The binder covered a largely nonpolar surface of the HalOD1 output domain-containing protein from Halorubellus, formed by short helical stretches and the loops between them and edged by acidic side chains. Every structure and binding outcome described here was predicted by computation, and none was measured.

Target sequence: MNPIVDIVSTVAEATGESHTDLPPLLETIDPDAIVAFVDSAADDASLAFDYHGHRITVDGSGAVETARLSEAALD

Starting 90-residue minibinder: SSESRRRRIERLIAKLKRARRLIEEAPGEERERRARDLFLMVKSLGPGGEEAFEYLRAFMRGEGVDFESISDEALANLERAVSIFLRLIQ

Predicted structure:
Amino acid sequence: MNPIVDIVSTVAEATGESHTDLPPLLETIDPDAIVAFVDSAADDASLAFDYHGHRITVDGSGAVETARLSEAALD
Amino acid sequence: SSESRRRRIERLIAKLKRARRLIEEAPGEERERRARDLFLMVKSLGPGGEEAFEYLRAFMRGEGVDFESISDEALANLERAVSIFLRLIQ
């Protein structure tokens, strides 16, 4: 399981963009911080951040969920 | 280049050799997934991803690669990607 690849690939699929067209993940969050979280956190802990118009949630098992941010959710 | 930068590059090459071996030893679909993951991380993690990708591609093809010519951004990118790759496979 690779949560870094899961994040970028899920967002690429959701937006229809190629991976090379996405902003580099490091501009949002240090990828090493995600790996450290998965290495050390309880399986049901979660880490959340916003990347390229999506809310990303990573749990302690390394499972990744994404949700598209909307303008209604931002009010 | 500085002796510190040379040592970074030597460590990078050692890690790349380990990563290449782990990819080559993997059976079937796992080999392809491991290779795809490493290349995608190199492209997606940080600045210098296109240059870092080309160095990785040449290295994986067994070409003689002059890593001393790599930019600092691409070097950092390769270092981060391969370190994460190796850590996740453990």
């Amino acid at each position: 399981m690779n949560p870094i690849v899961d994040i970028v690939s899920t967002v690429a699929e959701a937006t229809g963009e190629s991976h090379t067209d996405l902003p580099p993940l490091l501009e949002t969050i240090d990828p090493d911080a995600i790996v450290a979280f998965v290495d050390s956190a309880a399986d049901d802990a979660s880490l959340a951040f916003d990347y390229h118009g999506h809310r990303i949630t990573v749990d302690g098992s390394g499972a990744v969920e994404t949700a598209r941010l909307s303008e209604a959710a931002l009010d | 280049s500085s002796e510190s930068r040379r040592r970074r590059i030597e460590r990078l090459i050692a890690k790349l050799k380990r990563a290449r071996r782990l990819i080559e030893e993997a059976p079937g679909e796992e080999r392809e997934r491991r290779a795809r993951d490493l290349f995608l991380m190199v492209k997606s993690l940080g600045p210098g991803g296109e240059e870092a990708f080309e160095y990785l591609r040449a290295f994986m093809r067994g070409e003689g690669v002059d890593f001393e010519s790599i930019s600092d951004e691409a070097l950092a990118n390769l270092e981060r990607a391969v370190s994460i790759f190796l850590r996740l496979i453990q």

In the starting model, binder helix 2 lay against target Ile4, Val5, Val8, His19 and Thr20. The end of that helix and the following loop made backbone hydrogen bonds to target Leu25 and Leu26. Binder helix 4 reached target Asn2, Pro3, Leu26, Pro31 and Val35, with salt bridges to Asp32 and Asp39. Each mutant carried substitutions in the best binder so far, called the template, and was compared with it.

Predicted binding, given M41E+P47M+I84W+R87P, dropped sharply. No reliable complex was obtained, so only the former contacts could guide interpretation. Binder Met41 had touched target Ile4, and binder Arg87 had paired with target Asp39. A charge beside nonpolar surface, a proline in helix 4 or the bulk of tryptophan could each have contributed.

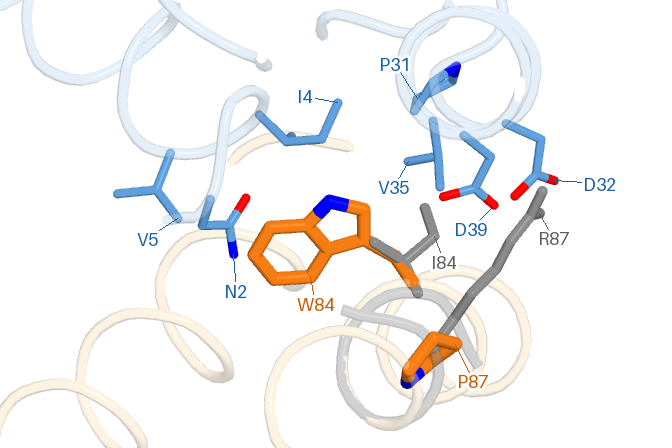
I84W and R87P laid onto the template's pose near target Ile4, Pro31, Val35 and Asp39, with old side chains gray, new ones orange and target residues blue. Dashes in these pictures mark polar contacts in a single prediction; a bond that most other predictions lack is treated as absent in the text.

The R36G+M41L+K43F+R80E variant was predicted to bind the target much worse, and its placement was uncertain. Binder Arg80 had formed a salt bridge with target Asp32, which glutamate would be expected to repel. Glycine may also have loosened helix 2.

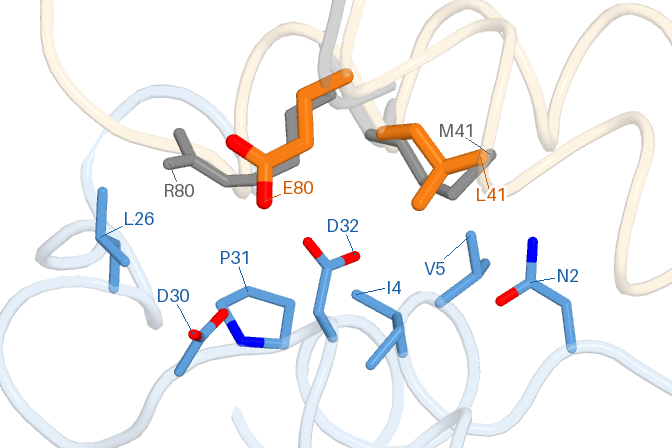
R80E and M41L with target Ile4, Val5, Leu26, Pro31 and Asp32.

R36Q+D37F+L40Q+I84Y likely disfavored complex formation strongly, leaving no dependable model. Binder Leu40 had covered target Val5 and His19, a role less suited to polar glutamine. Aromatic rings may also have been too large where binder Asp37 met target Val5 and binder Ile84 met target Pro31, Asp32 and Val35.

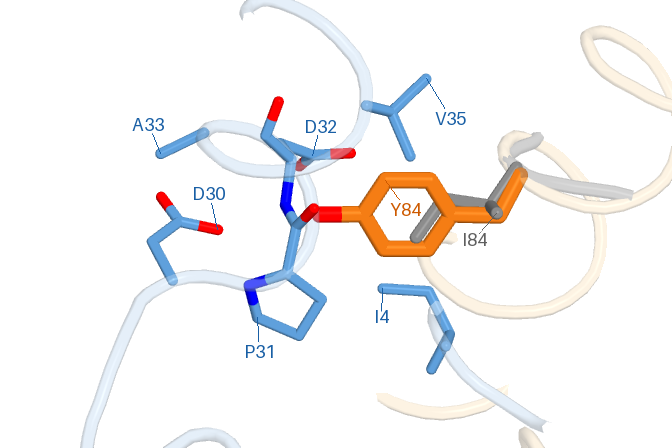
I84Y laid onto the template's pose beside target Pro31, Asp32 and Val35.

For K43R+S44A+G46E+L88M, the predicted binding outlook was strongly negative, and the binder could not be placed with confidence. Binder Ser44 had touched target Val8, while Gly46 skimmed target Pro24 and Leu26. Glycine permits turns that other residues resist, so its loss may have disturbed the loop.

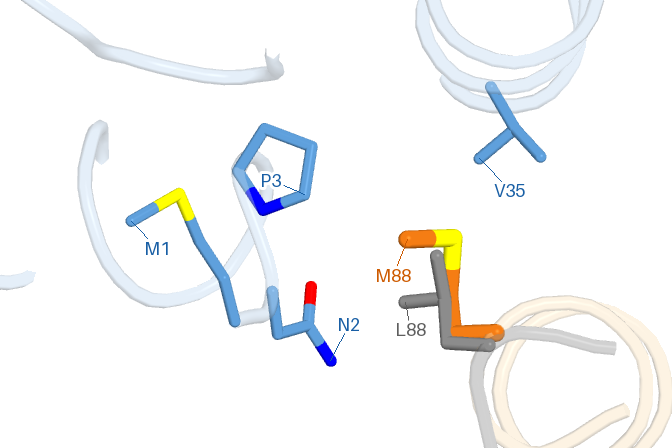
L88M with target Met1, Asn2, Pro3 and Val35.

L40I+S44K+G46S+L88A yielded a binder expected to grip the target far less firmly than the template, with no settled position. Lysine placed a long, charged side chain where binder Ser44 had met target Val8. Alanine was probably too short to replace binder Leu88 against target Asn2, Pro3 and Val35.

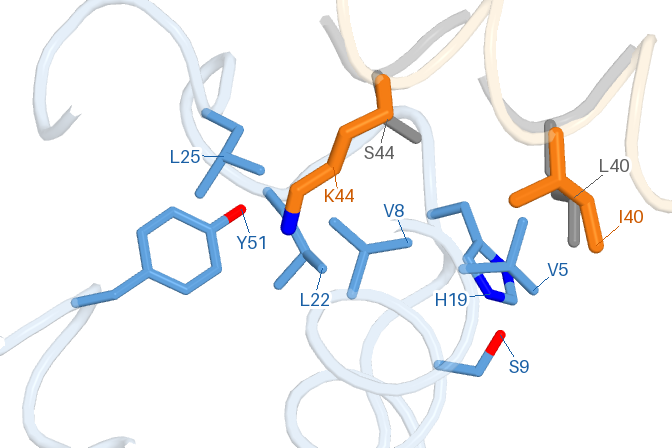
S44K and L40I laid onto the template's pose near target Val5, Val8, His19 and Leu25.

Predicted binding, given K43H+S44T+E50R+R61N, rose, and this mutant became the template. Binder Thr44 kept the contact with target Val8 and the backbone hydrogen bond to Leu25, and also reached His19. Binder His43 touched target Thr20 as lysine had, while Arg50 and Asn61 made no persistent contact. Nearby, binder Leu40 gained target Val8, and binder Leu45 gained a backbone hydrogen bond to target Leu25. Threonine's extra methyl group plausibly improved the fit, although no substitution was tested alone.

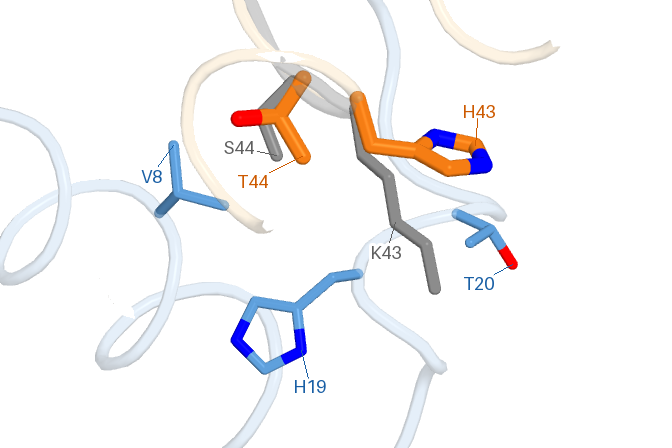
S44T and K43H with target Val8, His19 and Thr20.

The T44A+G49T variant was predicted to bind the target worse. Binder Ala44 lost target Val8 and His19, and Thr49 stayed off the interface. The backbone of Ala44 bonded to both target Leu25 and Leu26, but binder Leu45 lost its bonds to them, merely resting on Leu26, and binder Leu40 left target Val8. Alanine therefore seemed too small to fill the site.

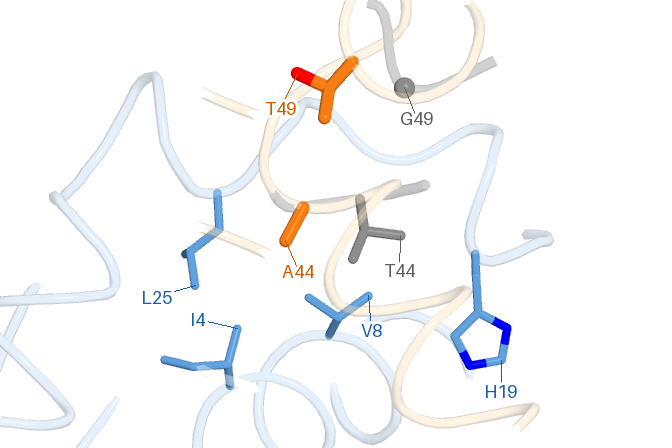
T44A and G49T with target Ile4, Val8, His19 and Leu25.

T44M+R80T likely disfavored complex formation by a wide margin. Binder Met44 touched target Ile4 and Val8 but not His19, and the contacts gained earlier by binder Leu40 and Leu45 disappeared. Binder Thr80 only grazed target Asp32, giving up arginine's salt bridge and its contacts with Leu26 and Pro31. Either change could have accounted for the decline.

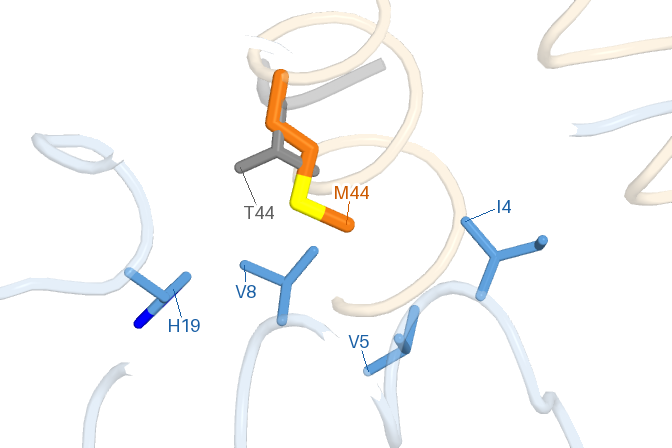
T44M with target Ile4, Val5, Val8 and His19.

For K15R+D37A+R80A+L88A, the computed binding outlook was very poor, and no trustworthy complex emerged. Binder Lys15 lay away from the interface, but the alanines shortened side chains that had reached target Val5 (from Asp37), Leu26, Pro31 and Asp32 (from Arg80), and Asn2 and Pro3 (from Leu88). Lost surface coverage was a likely cause.

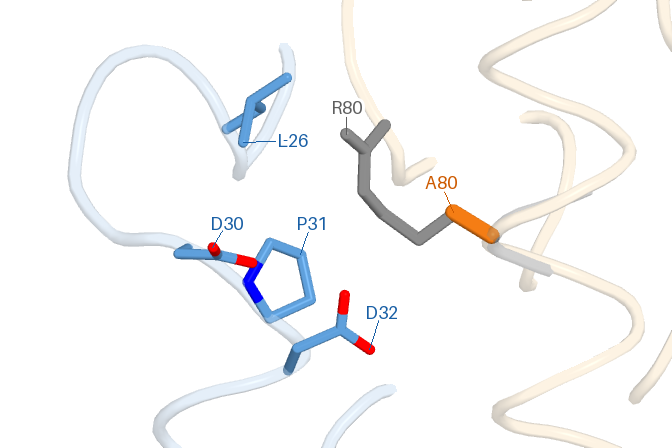
R80A laid onto the template's pose near target Leu26, Pro31 and Asp32.

F39Y+L40I yielded a binder predicted to grip the target more firmly, and it replaced the template, retaining the earlier substitutions. Binder Ile40 held target Val5 and His19 but no longer Val8, and Tyr39, like phenylalanine, made no lasting target contact. The contacts did not explain the gain. L40I had also appeared in a much poorer mutant, suggesting that the other substitutions there were responsible.

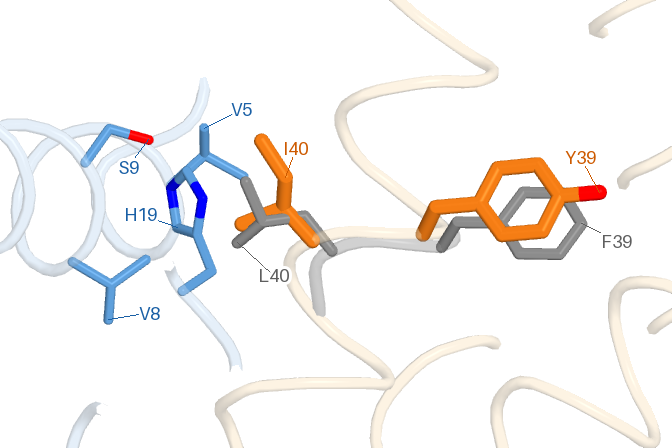
L40I and F39Y with target Val5, Val8, Ser9 and His19.

Predicted binding, given D37Y+I40S, fell steeply, and the arrangement of the complex became uncertain. Both binder positions had touched target Val5, and Ile40 had also covered His19. Small, polar serine probably left this patch unfilled, while tyrosine may have crowded its edge.

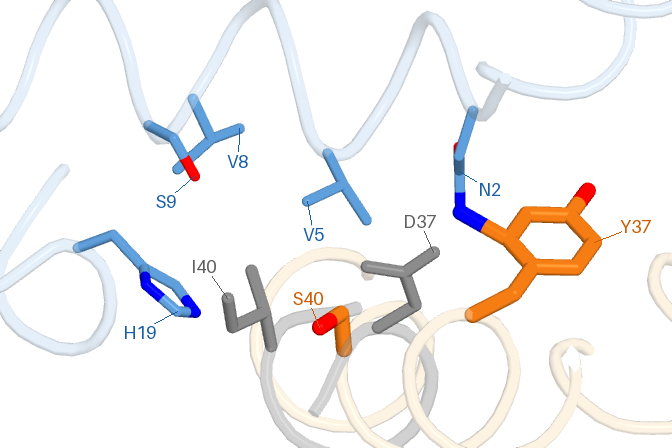
I40S and D37Y with target Asn2, Val5, Val8 and His19.

The M41Q+T44I+L45I+R80P variant was predicted to bind far worse. Binder Gln41 traded nonpolar contact with target Ile4 for a hydrogen bond to Asn2, and binder Ile44 kept target Val8 but lost His19. Binder Ile45 shifted from target Pro31 to Leu26 and lost the backbone bond to Leu25. Binder Pro80 made no stable contact and may have distorted helix 4.

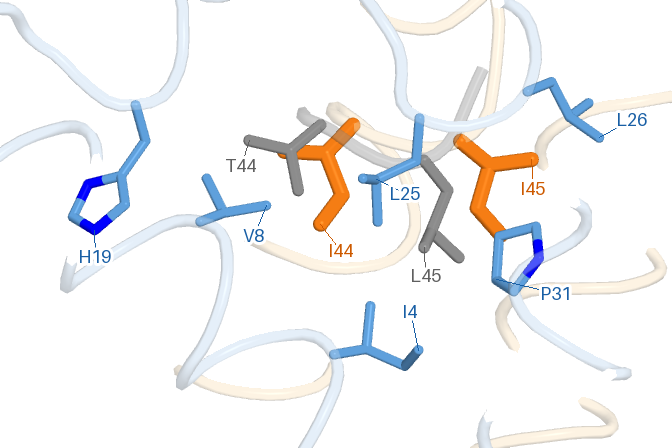
T44I and L45I with target Val8, His19, Leu25, Leu26 and Pro31.

D37L+I40L+H43Q+G46A likely hindered complex formation severely, giving no credible docked model. Leucine at binder position 40 had been compatible with earlier templates, so that reversion seemed an insufficient explanation. The other changes affected binder Asp37 at target Val5, His43 at target Thr20 and the loop glycine, and their effects could not be separated.

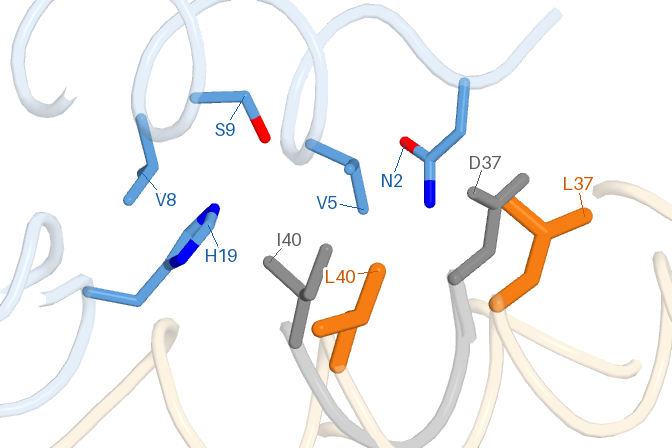
I40L and D37L with target Asn2, Val5, Val8 and His19.

For H43T+T44I+G46D+I84M, the modelled binding outlook was markedly negative. Binder Thr43 scarcely reached target Thr20, Ile44 again lost target His19, and Asp46 made no steady contact. Binder Met84 exchanged target Val35 for Ile4 and Asp32, while binder Met41 left Ile4. The backbone bonds from binder positions 44 and 45 to target Leu25 and Leu26 all vanished, suggesting that the loop had been displaced.

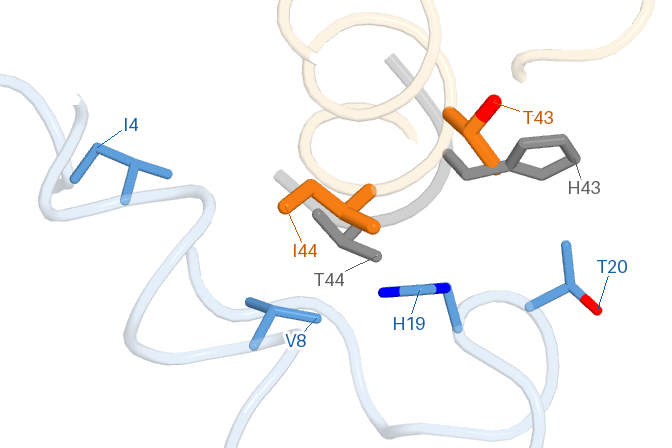
T44I and H43T with target Ile4, Val8, His19 and Thr20.

M41A+G46N+P47L+L88I yielded a binder expected to hold the target much more weakly, and its position was unresolved. Alanine removed most of the binder side chain that had met target Ile4, and isoleucine reshaped the one against target Asn2 and Pro3. Binder Gly46 and Pro47 had only brushed target Pro24 and Leu26, so any effect there may have come through loop shape.

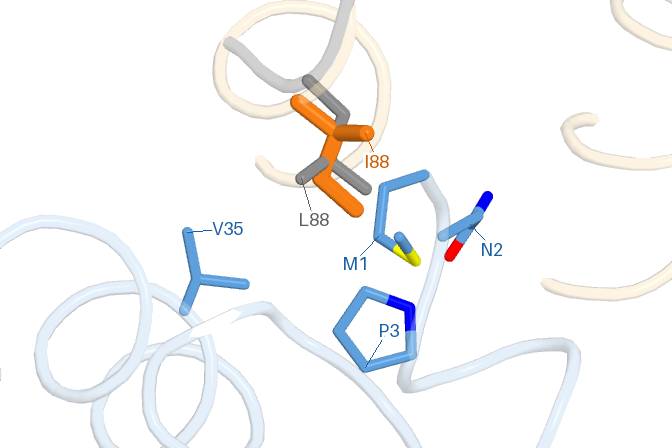
L88I with target Met1, Asn2, Pro3 and Val35.

Predicted binding, given H43E+R87S, dropped substantially. Binder Ser87 lost arginine's contact with target Val35 and its salt bridge to Asp39. Binder Glu43 touched target His19 as well as Thr20, and binder Met41 and Pro47 gained contacts, but Leu45 lost its bond to target Leu25 and Arg80 left target Pro31. Both substitutions made the binder more negative, which probably suited this acidic target poorly.

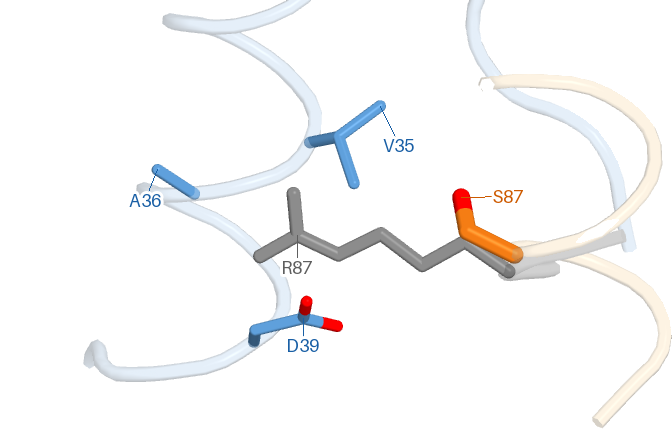
R87S with target Val35, Ala36 and Asp39.

The M41I+P47A variant was predicted to bind much worse. Binder Ile41 lost target Ile4 and only grazed Asn2 and Val5, and Ala47 had no consistent contact. Binder Thr44 moved from target Val8 and His19 to Ile4, binder Ile40 and His43 picked up the vacated residues, and binder Leu45 lost its bond to target Leu25. The shorter, branched isoleucine may have let helix 2 shift, although the lost proline could also have contributed.

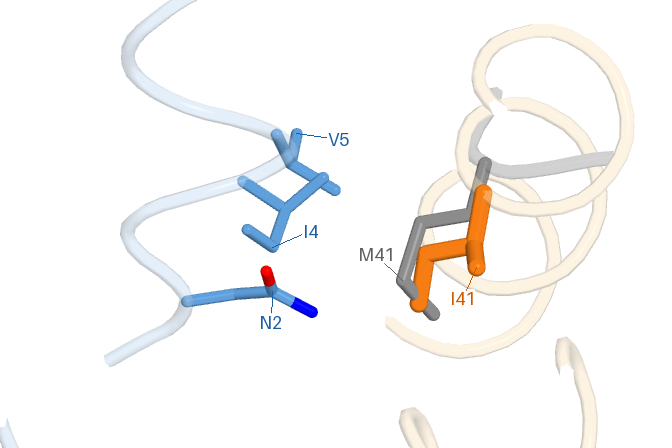
M41I with target Asn2, Ile4 and Val5.

L45M+R80E+R87E+L88K likely disfavored complex formation heavily, and no convincing complex was modelled. Binder Leu45 and Arg80 had covered target Pro31, Arg87 had paired with target Asp39, and Leu88 had met target Asn2 and Pro3. The new glutamates would have faced the acidic edge around target Asp32 and Asp39, making repulsion a plausible cause.

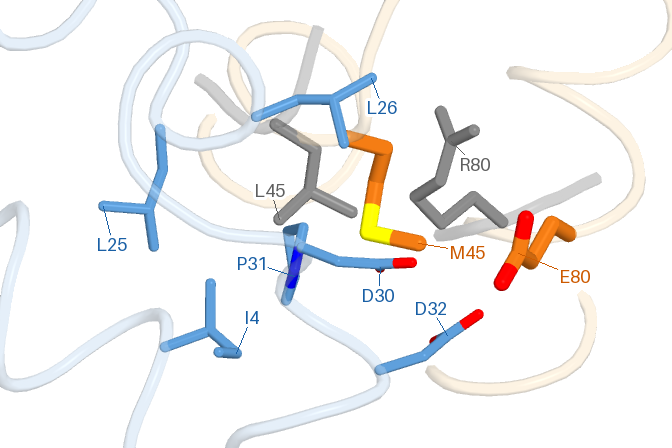
L45M and R80E with target Leu25, Leu26, Pro31 and Asp32.

The best design overall carried F39Y+L40I+K43H+S44T+E50R+R61N. It was predicted to bind far better than the starting design, and its interface was modelled with confidence.

Final sequence: SSESRRRRIERLIAKLKRARRLIEEAPGEERERRARDLYIMVHTLGPGGREAFEYLRAFMNGEGVDFESISDEALANLERAVSIFLRLIQ

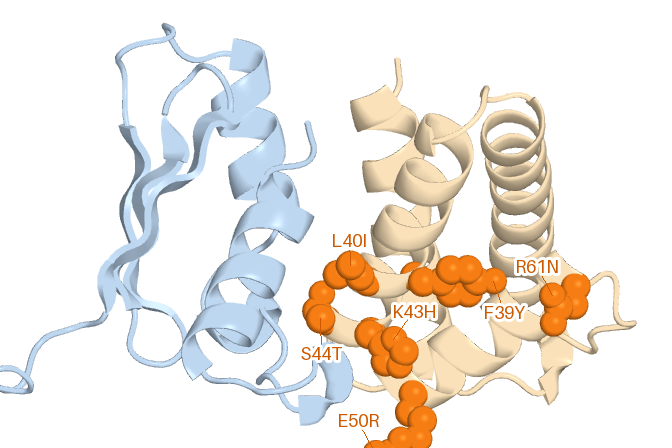
The whole final complex, with the target pale blue, the binder pale orange and side chains that differ from the start as orange spheres.

The predictions favored a close, mostly nonpolar fit along binder helix 2: isoleucine or leucine at position 40 against target Val5 and His19, a long, flexible methionine at 41 against Ile4, and a compact threonine at 44 against Val8 and His19. At the rim, binder Asp37 met target Val5 and His43 met target Thr20. The backbone of binder Thr44 and Leu45 bonded to target Leu25 and Leu26, with the Leu45 side chain on target Pro31 and Gly46 and Pro47 probably shaping the turn.

On helix 4, the predictions favored aliphatic side chains at 84, against target Pro31 and Val35, and at 88, against Asn2 and Pro3. Arginines suited positions 80 and 87. Binder Arg87 paired with target Asp39, whereas Arg80 covered target Leu26 and Pro31 without retaining its Asp32 salt bridge in the final model.

Features associated with poorer predicted binding were acidic or short replacements for these arginines, polar residues at 40 or 41, alanine or larger side chains at 44, aromatic rings at 37 or 84, prolines in helix 4 and loss of the loop glycine. Because every mutant combined several substitutions, these preferences remained inferences about individual positions.